The target is known as Conserved protein.

Target sequence: MKGIYVLVVEVKDYIEESIGSLGKLSFEGGLYLYIGSAQSNLELRVKRHLSKNKKLHWHIDYLLKNEKVRIKKVLFNKLDKSWECKIASLIEGKPMPKFGSSDCGCISHLFKVDEGQIKFLNNLGFKDFEMGE

Starting nanobody, numbered sequentially rather than by an antibody scheme: QVQLVESGGGVVQPGRSLRLSCAASGFTFSTYKTGWYRQAPGKQRELVASISSEVNIPNYADSVKGRFTISRDNSKNTMYLQMNSLKPEDTAVYYCAKREKGKYYYYYYWGQGTQVTVSS

Folding the sequences together gives this model.
Amino acid sequence: MKGIYVLVVEVKDYIEESIGSLGKLSFEGGLYLYIGSAQSNLELRVKRHLSKNKKLHWHIDYLLKNEKVRIKKVLFNKLDKSWECKIASLIEGKPMPKFGSSDCGCISHLFKVDEGQIKFLNNLGFKDFEMGE
Amino acid sequence: QVQLVESGGGVVQPGRSLRLSCAASGFTFSTYKTGWYRQAPGKQRELVASISSEVNIPNYADSVKGRFTISRDNSKNTMYLQMNSLKPEDTAVYYCAKREKGKYYYYYYWGQGTQVTVSS
């Protein structure tokens, strides 16, 4: 299954975390959106994001390993890869600069947001991604 | 030269309506991400509603969804904000804005703002 996914990430309380090449970043408690794409298998990609036992490769991996951080849910839309940066550009929120965007022209792929941005994504055709049994 | 001119602000009682207008010159709304933002005393500037050329669906802040409607008239190069069921917490200076993408961050061009005051 290919498409654009969004991790709805909850940071329970203020944290500081070393994010690979970006160094030490601060995260306010609250709701965040991470925009990514799956090229072959969305389900395996989501399982990897949910796992605490993985090698740290992407910026998001460093954030997700923190015990105060959890994925609240995953949204999905069968848009082609070119929409990854387009969706990121449409989010209204506080960007974490250069997060997840080292090889693209996006300002960021991680944003601190309010619930209105989830509703906006739903209006764009994003739906809850349900893991299989 | 980019110019954005807001109008339509005022003092109204709770529950009433206002319509804001933003006339643009030096660019066309249809080719840029544009929107309405507001700043209440002692608070940071926040999204109210935005429109992008990438999609046809407006992006609303949760606090105004269902009450406010953003629209634009490309023939007049004018953007609007219809504000219904106004509440005291909607009191703020409302800004029309154009967003440009820089290499590392977004740049905003702002109008001068129009005051909206909701009080009895």

All structures and binding outcomes here are predictions, untested by experiment.

The first variant, E54D, is predicted to bind about as well as the starting nanobody. In CDR2, Glu54 rests against target Leu90, whereas the shorter aspartate only grazes target Lys86. Gains and losses of contact elsewhere may balance out, and the starting sequence remains the working design.

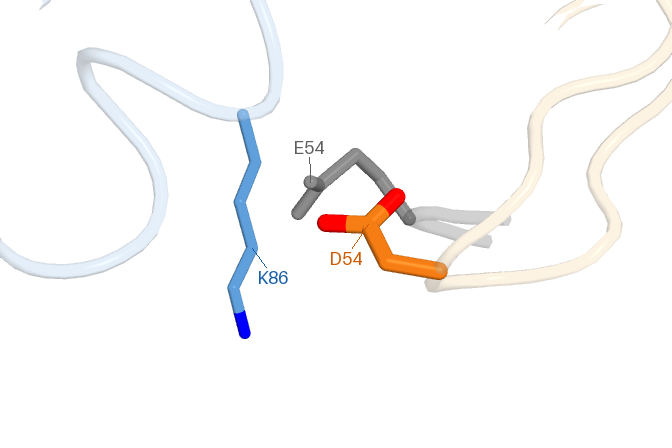
E54D near target Lys86, with the old binder overlaid on the new pose, the old side chain gray, the new one orange and the target blue. The close-ups each come from a single predicted structure, whose polar contacts are dashed; the text goes by what most predictions agree on, which may be fewer bonds.

Y106K is expected to reduce affinity sharply and is discarded. Tyr106 in CDR3 lies against target Ile107, and with lysine there the nanobody has no reliable placement. A flexible, charged chain is probably a poor replacement for a ring on this nonpolar surface.

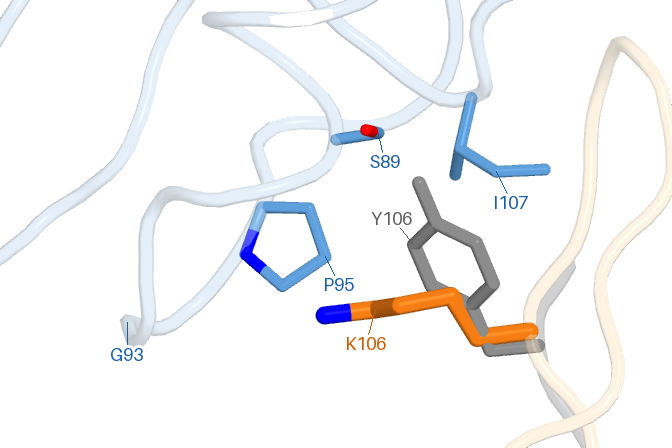
Y106K overlaid on the earlier pose, with target Ser89, Gly93, Pro95 and Ile107.

R99E is predicted to bind far worse and is dropped. Arg99 in CDR3 hydrogen-bonds to the backbone of target Ser89, while the variant yields no dependable complex. Glutamate cannot donate such a bond, and its charge may be unwelcome near target Glu92.

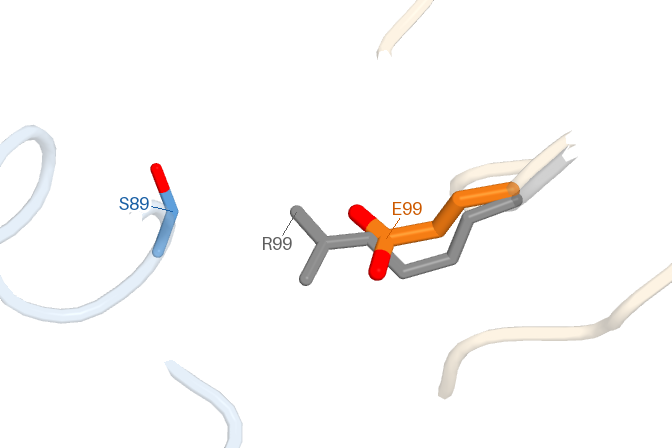
R99E overlaid on the earlier pose, beside target Ser89.

Y104F/Y106D is expected to be a much weaker binder and is not kept. The two CDR3 tyrosines contact target Lys98 and Ile107, respectively, but their replacements cannot be located with confidence. Charge at binder position 106 is again a plausible cause, although the loss of the Tyr104 hydroxyl is not tested separately.

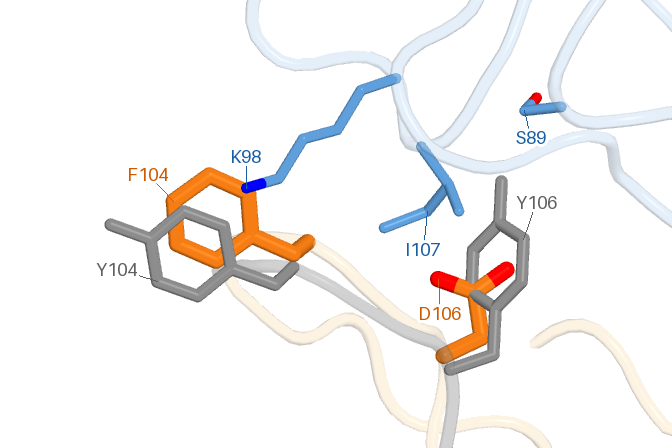
Y104F/Y106D overlaid on the earlier pose, with target Ser89, Lys98 and Ile107.

I57V/K101R leaves predicted affinity essentially unchanged. Val57 in CDR2 retains isoleucine's contacts with target Asn123 and Leu124 and adds Phe120. Arg101 in CDR3 preserves lysine's hydrogen bond to the backbone of target Gly105 and also meets Ile107. Additional contacts need not mean a better interface, and the working design stands.

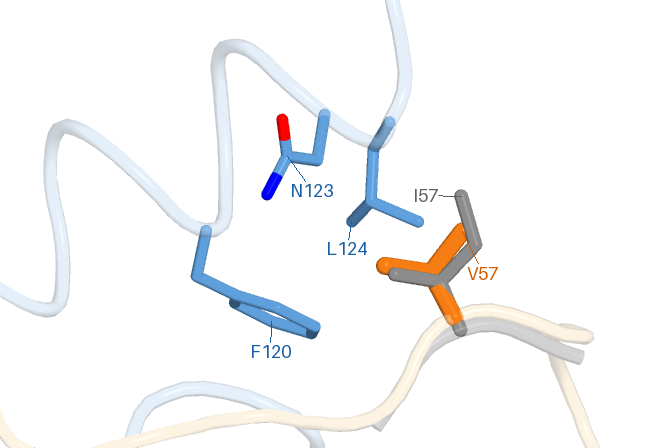
I57V beside target Phe120, Asn123 and Leu124.

V55W/Y104M is predicted to bind more tightly and becomes the working design. In CDR2, Val55 touches target Trp83, Leu90 and Leu124; tryptophan keeps the first two and exchanges Leu124 for Lys86. In CDR3, methionine gives up tyrosine's contact with target Lys98 and lightly brushes Pro97 and Ile107. The broad indole may suit the largely nonpolar helical surface, but neither substitution can be credited alone.

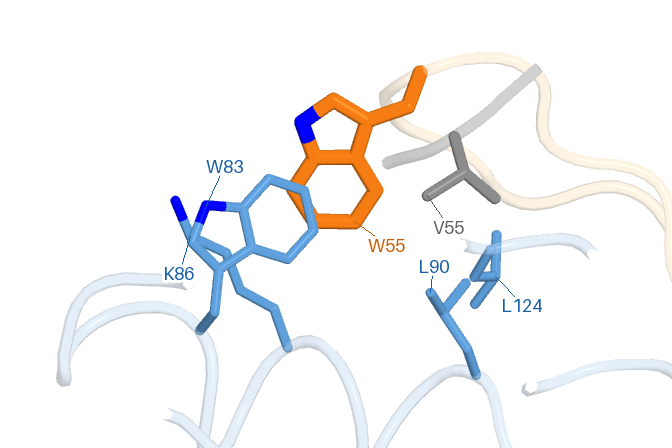
V55W among target Trp83, Lys86, Leu90 and Leu124.

W55I/G102V/M104V is expected to reduce affinity greatly and is set aside. It replaces the indole lying on target Trp83, Lys86 and Leu90, along with two CDR3 residues that skim target Ile107, and no convincing binding mode emerges. All three replacements branch close to the backbone and could constrain the loops, particularly where glycine is lost.

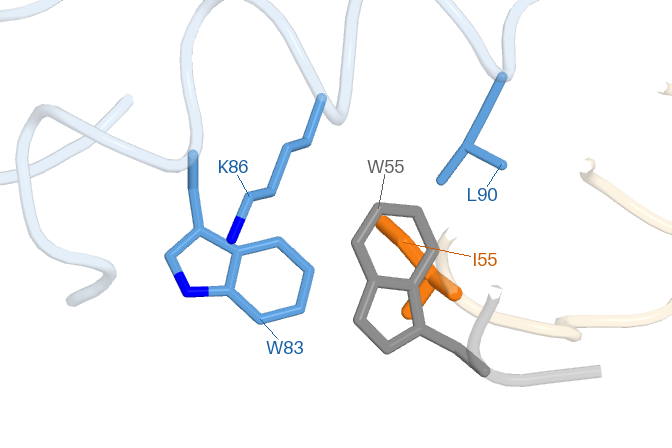
W55I beside target Trp83, Lys86 and Leu90.

K33Q/N59D/Y106Q is predicted to bind much more weakly and is rejected. Lys33 in CDR1 forms a salt bridge with target Glu92 and hydrogen-bonds to the Ser89 and Leu90 backbone. Asn59 in CDR2 bonds to target Gln117 and the Leu90 backbone. The variant's placement is uncertain, perhaps because it removes a positive charge and adds a negative one near target Glu92 while taking the ring away from Ile107.

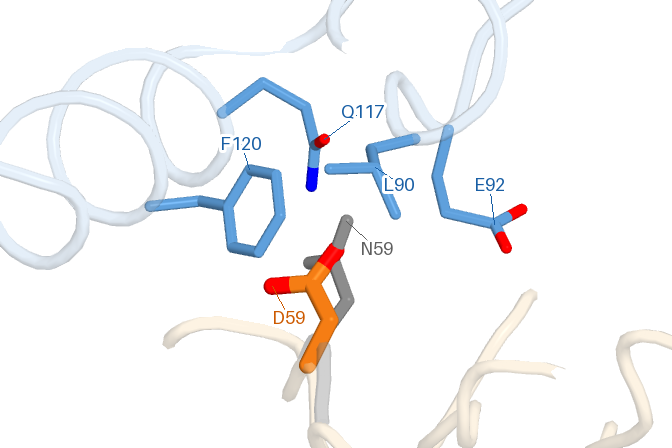
N59D overlaid on the earlier pose, with target Leu90, Glu92, Gln117 and Phe120.

With S50Y/S52T/W55Y, the nanobody is expected to be a far weaker binder, so the working design is retained. In CDR2, Ser50 hydrogen-bonds to target Glu92, Ser52 just reaches target Leu90, and Trp55 covers the adjoining helical surface. The new contacts cannot be assigned reliably. Tyrosine may be too bulky for serine's place beside Glu92, though the other substitutions could contribute.

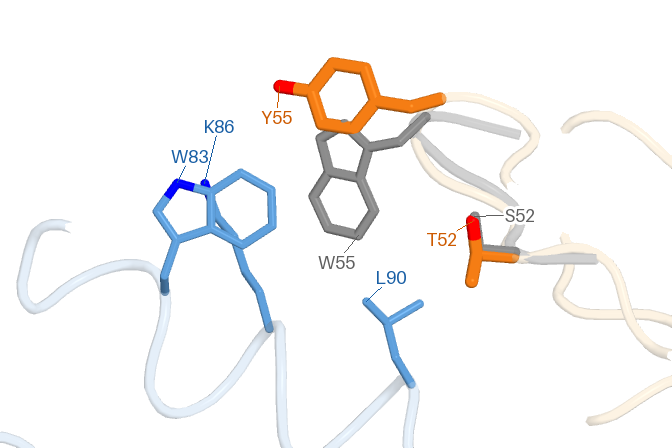
S52T/W55Y overlaid on the earlier pose, with target Trp83, Lys86 and Leu90.

K33H is expected to enhance affinity and is carried forward. Lysine's salt bridge to target Glu92 and its bonds to the Ser89 and Leu90 backbone give way to a histidine hydrogen bond with Glu92. The compact ring may fit better, or cost less to bury than a charged amine. Because the substitution stands alone, it shows that the predictions do not require a salt bridge from this position.

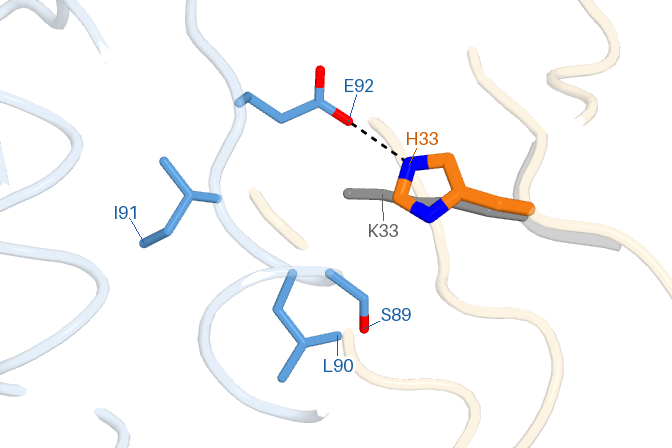
K33H beside target Ser89, Leu90, Ile91 and Glu92.

N56D is predicted to bind about equally well and is not adopted. Neither asparagine nor aspartate at this CDR2 position makes a persistent contact with the target, which is consistent with the neutral result.

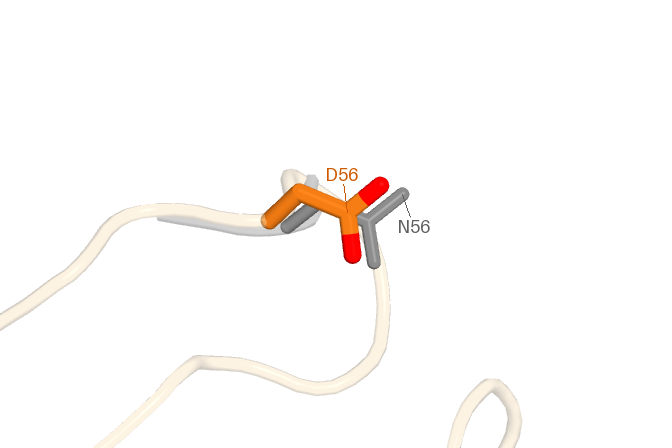
N56D, with no target residue close enough to draw.

S52V/P58Y/Y106I is predicted to bind much worse and is abandoned. Ser52 and Pro58 in CDR2 make only glancing contact with target Leu90 and Phe120, respectively, while Tyr106 leans on target Ile107. The variant has no well-defined docking position. Replacing proline could reshape CDR2, and isoleucine, although nonpolar, lacks tyrosine's flat face, but these effects cannot be separated.

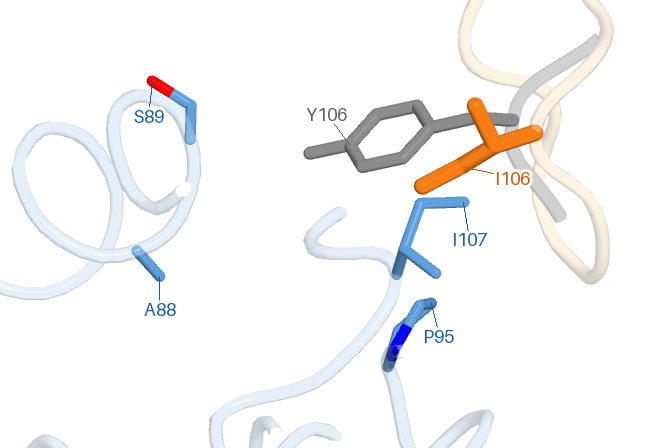
Y106I overlaid on the earlier pose, with target Ala88, Ser89, Pro95 and Ile107.

W55V/K103E/Y107K is expected to be a stronger binder and takes over as the working design. Trp55, by now touching target Lys86 and Leu90, reverts to a valine that meets Trp83, Leu90 and Leu124. In CDR3, Lys103 only grazes target Lys98 and Ile107, whereas Glu103 hydrogen-bonds through its own backbone to Lys98, whose charge it may also complement. Binder position 107 has no lasting contact before or after. Since both directions of the valine-tryptophan exchange appear in improved variants, neither residue is established as superior.

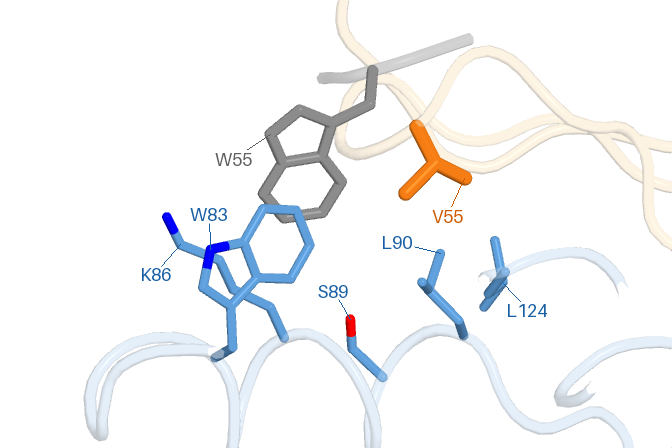
W55V among target Trp83, Lys86, Ser89, Leu90 and Leu124.

I57V/K101A/Y106W is predicted to bind better and is adopted. Where Tyr106 contacts target Ile107, tryptophan spreads across Ser89, Pro95, Ile107 and Phe111 and hydrogen-bonds to the Gly93 backbone. Binder Arg99 gains a salt bridge with target Glu92 and a bond to the Ile91 backbone. Val57 adds contact with target Phe120, while Ala101 loses lysine's bond to target Gly105 and only skims Ile107. The indole, offering both a wide surface and a hydrogen-bond donor, is the likeliest contributor, but no variant isolates it.

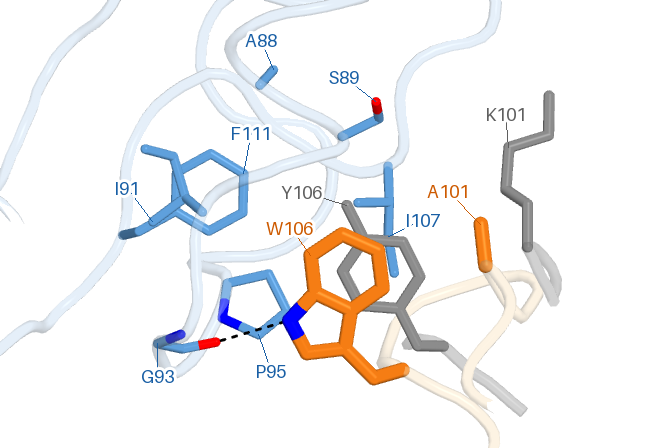
K101A/Y106W with target Ala88, Ser89, Ile91, Gly93, Pro95, Ile107 and Phe111.

R99K/G102A/E103Y is expected to reduce affinity substantially and is not retained. Lys99 keeps the salt bridge with target Glu92 but loses arginine's bonds to the Ser89 and Ile91 backbone. Ala102 and Tyr103 trade their predecessors' faint contacts around target Ile107 for contact with Gly105, and binder Glu54 and Asp62 no longer rest against target Lys86 and Lys119. Together with R99E, this suggests that arginine's branched array of donors matters beyond its charge, although the accompanying substitutions may share responsibility.

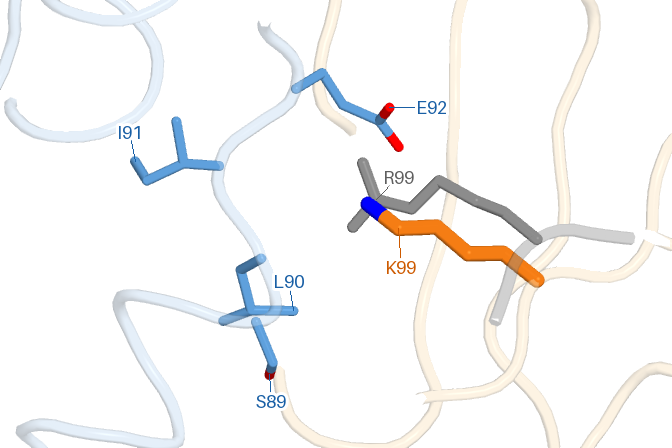
R99K beside target Ser89, Leu90, Ile91 and Glu92.

The best design overall carries K33H/I57V/K101A/K103E/Y104M/Y106W/Y107K. It is predicted to bind far more tightly than the starting nanobody, with a confidently modelled interface.

Final sequence: QVQLVESGGGVVQPGRSLRLSCAASGFTFSTYHTGWYRQAPGKQRELVASISSEVNVPNYADSVKGRFTISRDNSKNTMYLQMNSLKPEDTAVYYCAKREAGEMYWKYYWGQGTQVTVSS

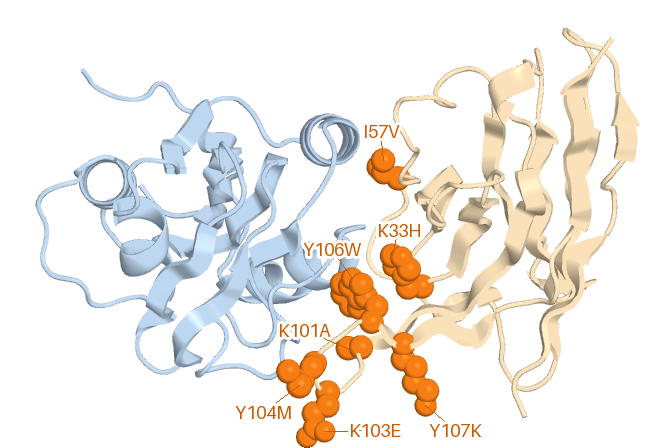
The final complex, with the target pale blue, the binder pale orange and side chains that differ from the start as orange spheres.

The predictions favor a binder that surrounds target Glu92 with hydrogen-bond donors, here His33, framework Tyr37 and Ser50, while framework Leu47 lies alongside. Arginine at binder position 99 adds a salt bridge and grips the neighboring target backbone, which Asn59 also engages.

Nonpolar contacts flank this polar center. Binder position 106 appears to prefer a large aromatic residue, with tryptophan covering target Pro95, Ile107 and Phe111, and binder Met104 and Tyr105 meet target Pro97 nearby. Valine or tryptophan at binder position 55 and valine or isoleucine at 57 suit the helical surface formed by target Trp83, Leu90, Phe120 and Leu124. Framework Asp62 pairs with target Lys119.

The clearest things to avoid are lysine at binder position 106 and glutamate at 99. On the weaker evidence of combined substitutions, the predictions also disfavor other nonaromatic residues at 106, lysine at 99, bulk at 50, an acid at 59, and replacement of binder Ser52, Pro58 or Gly102.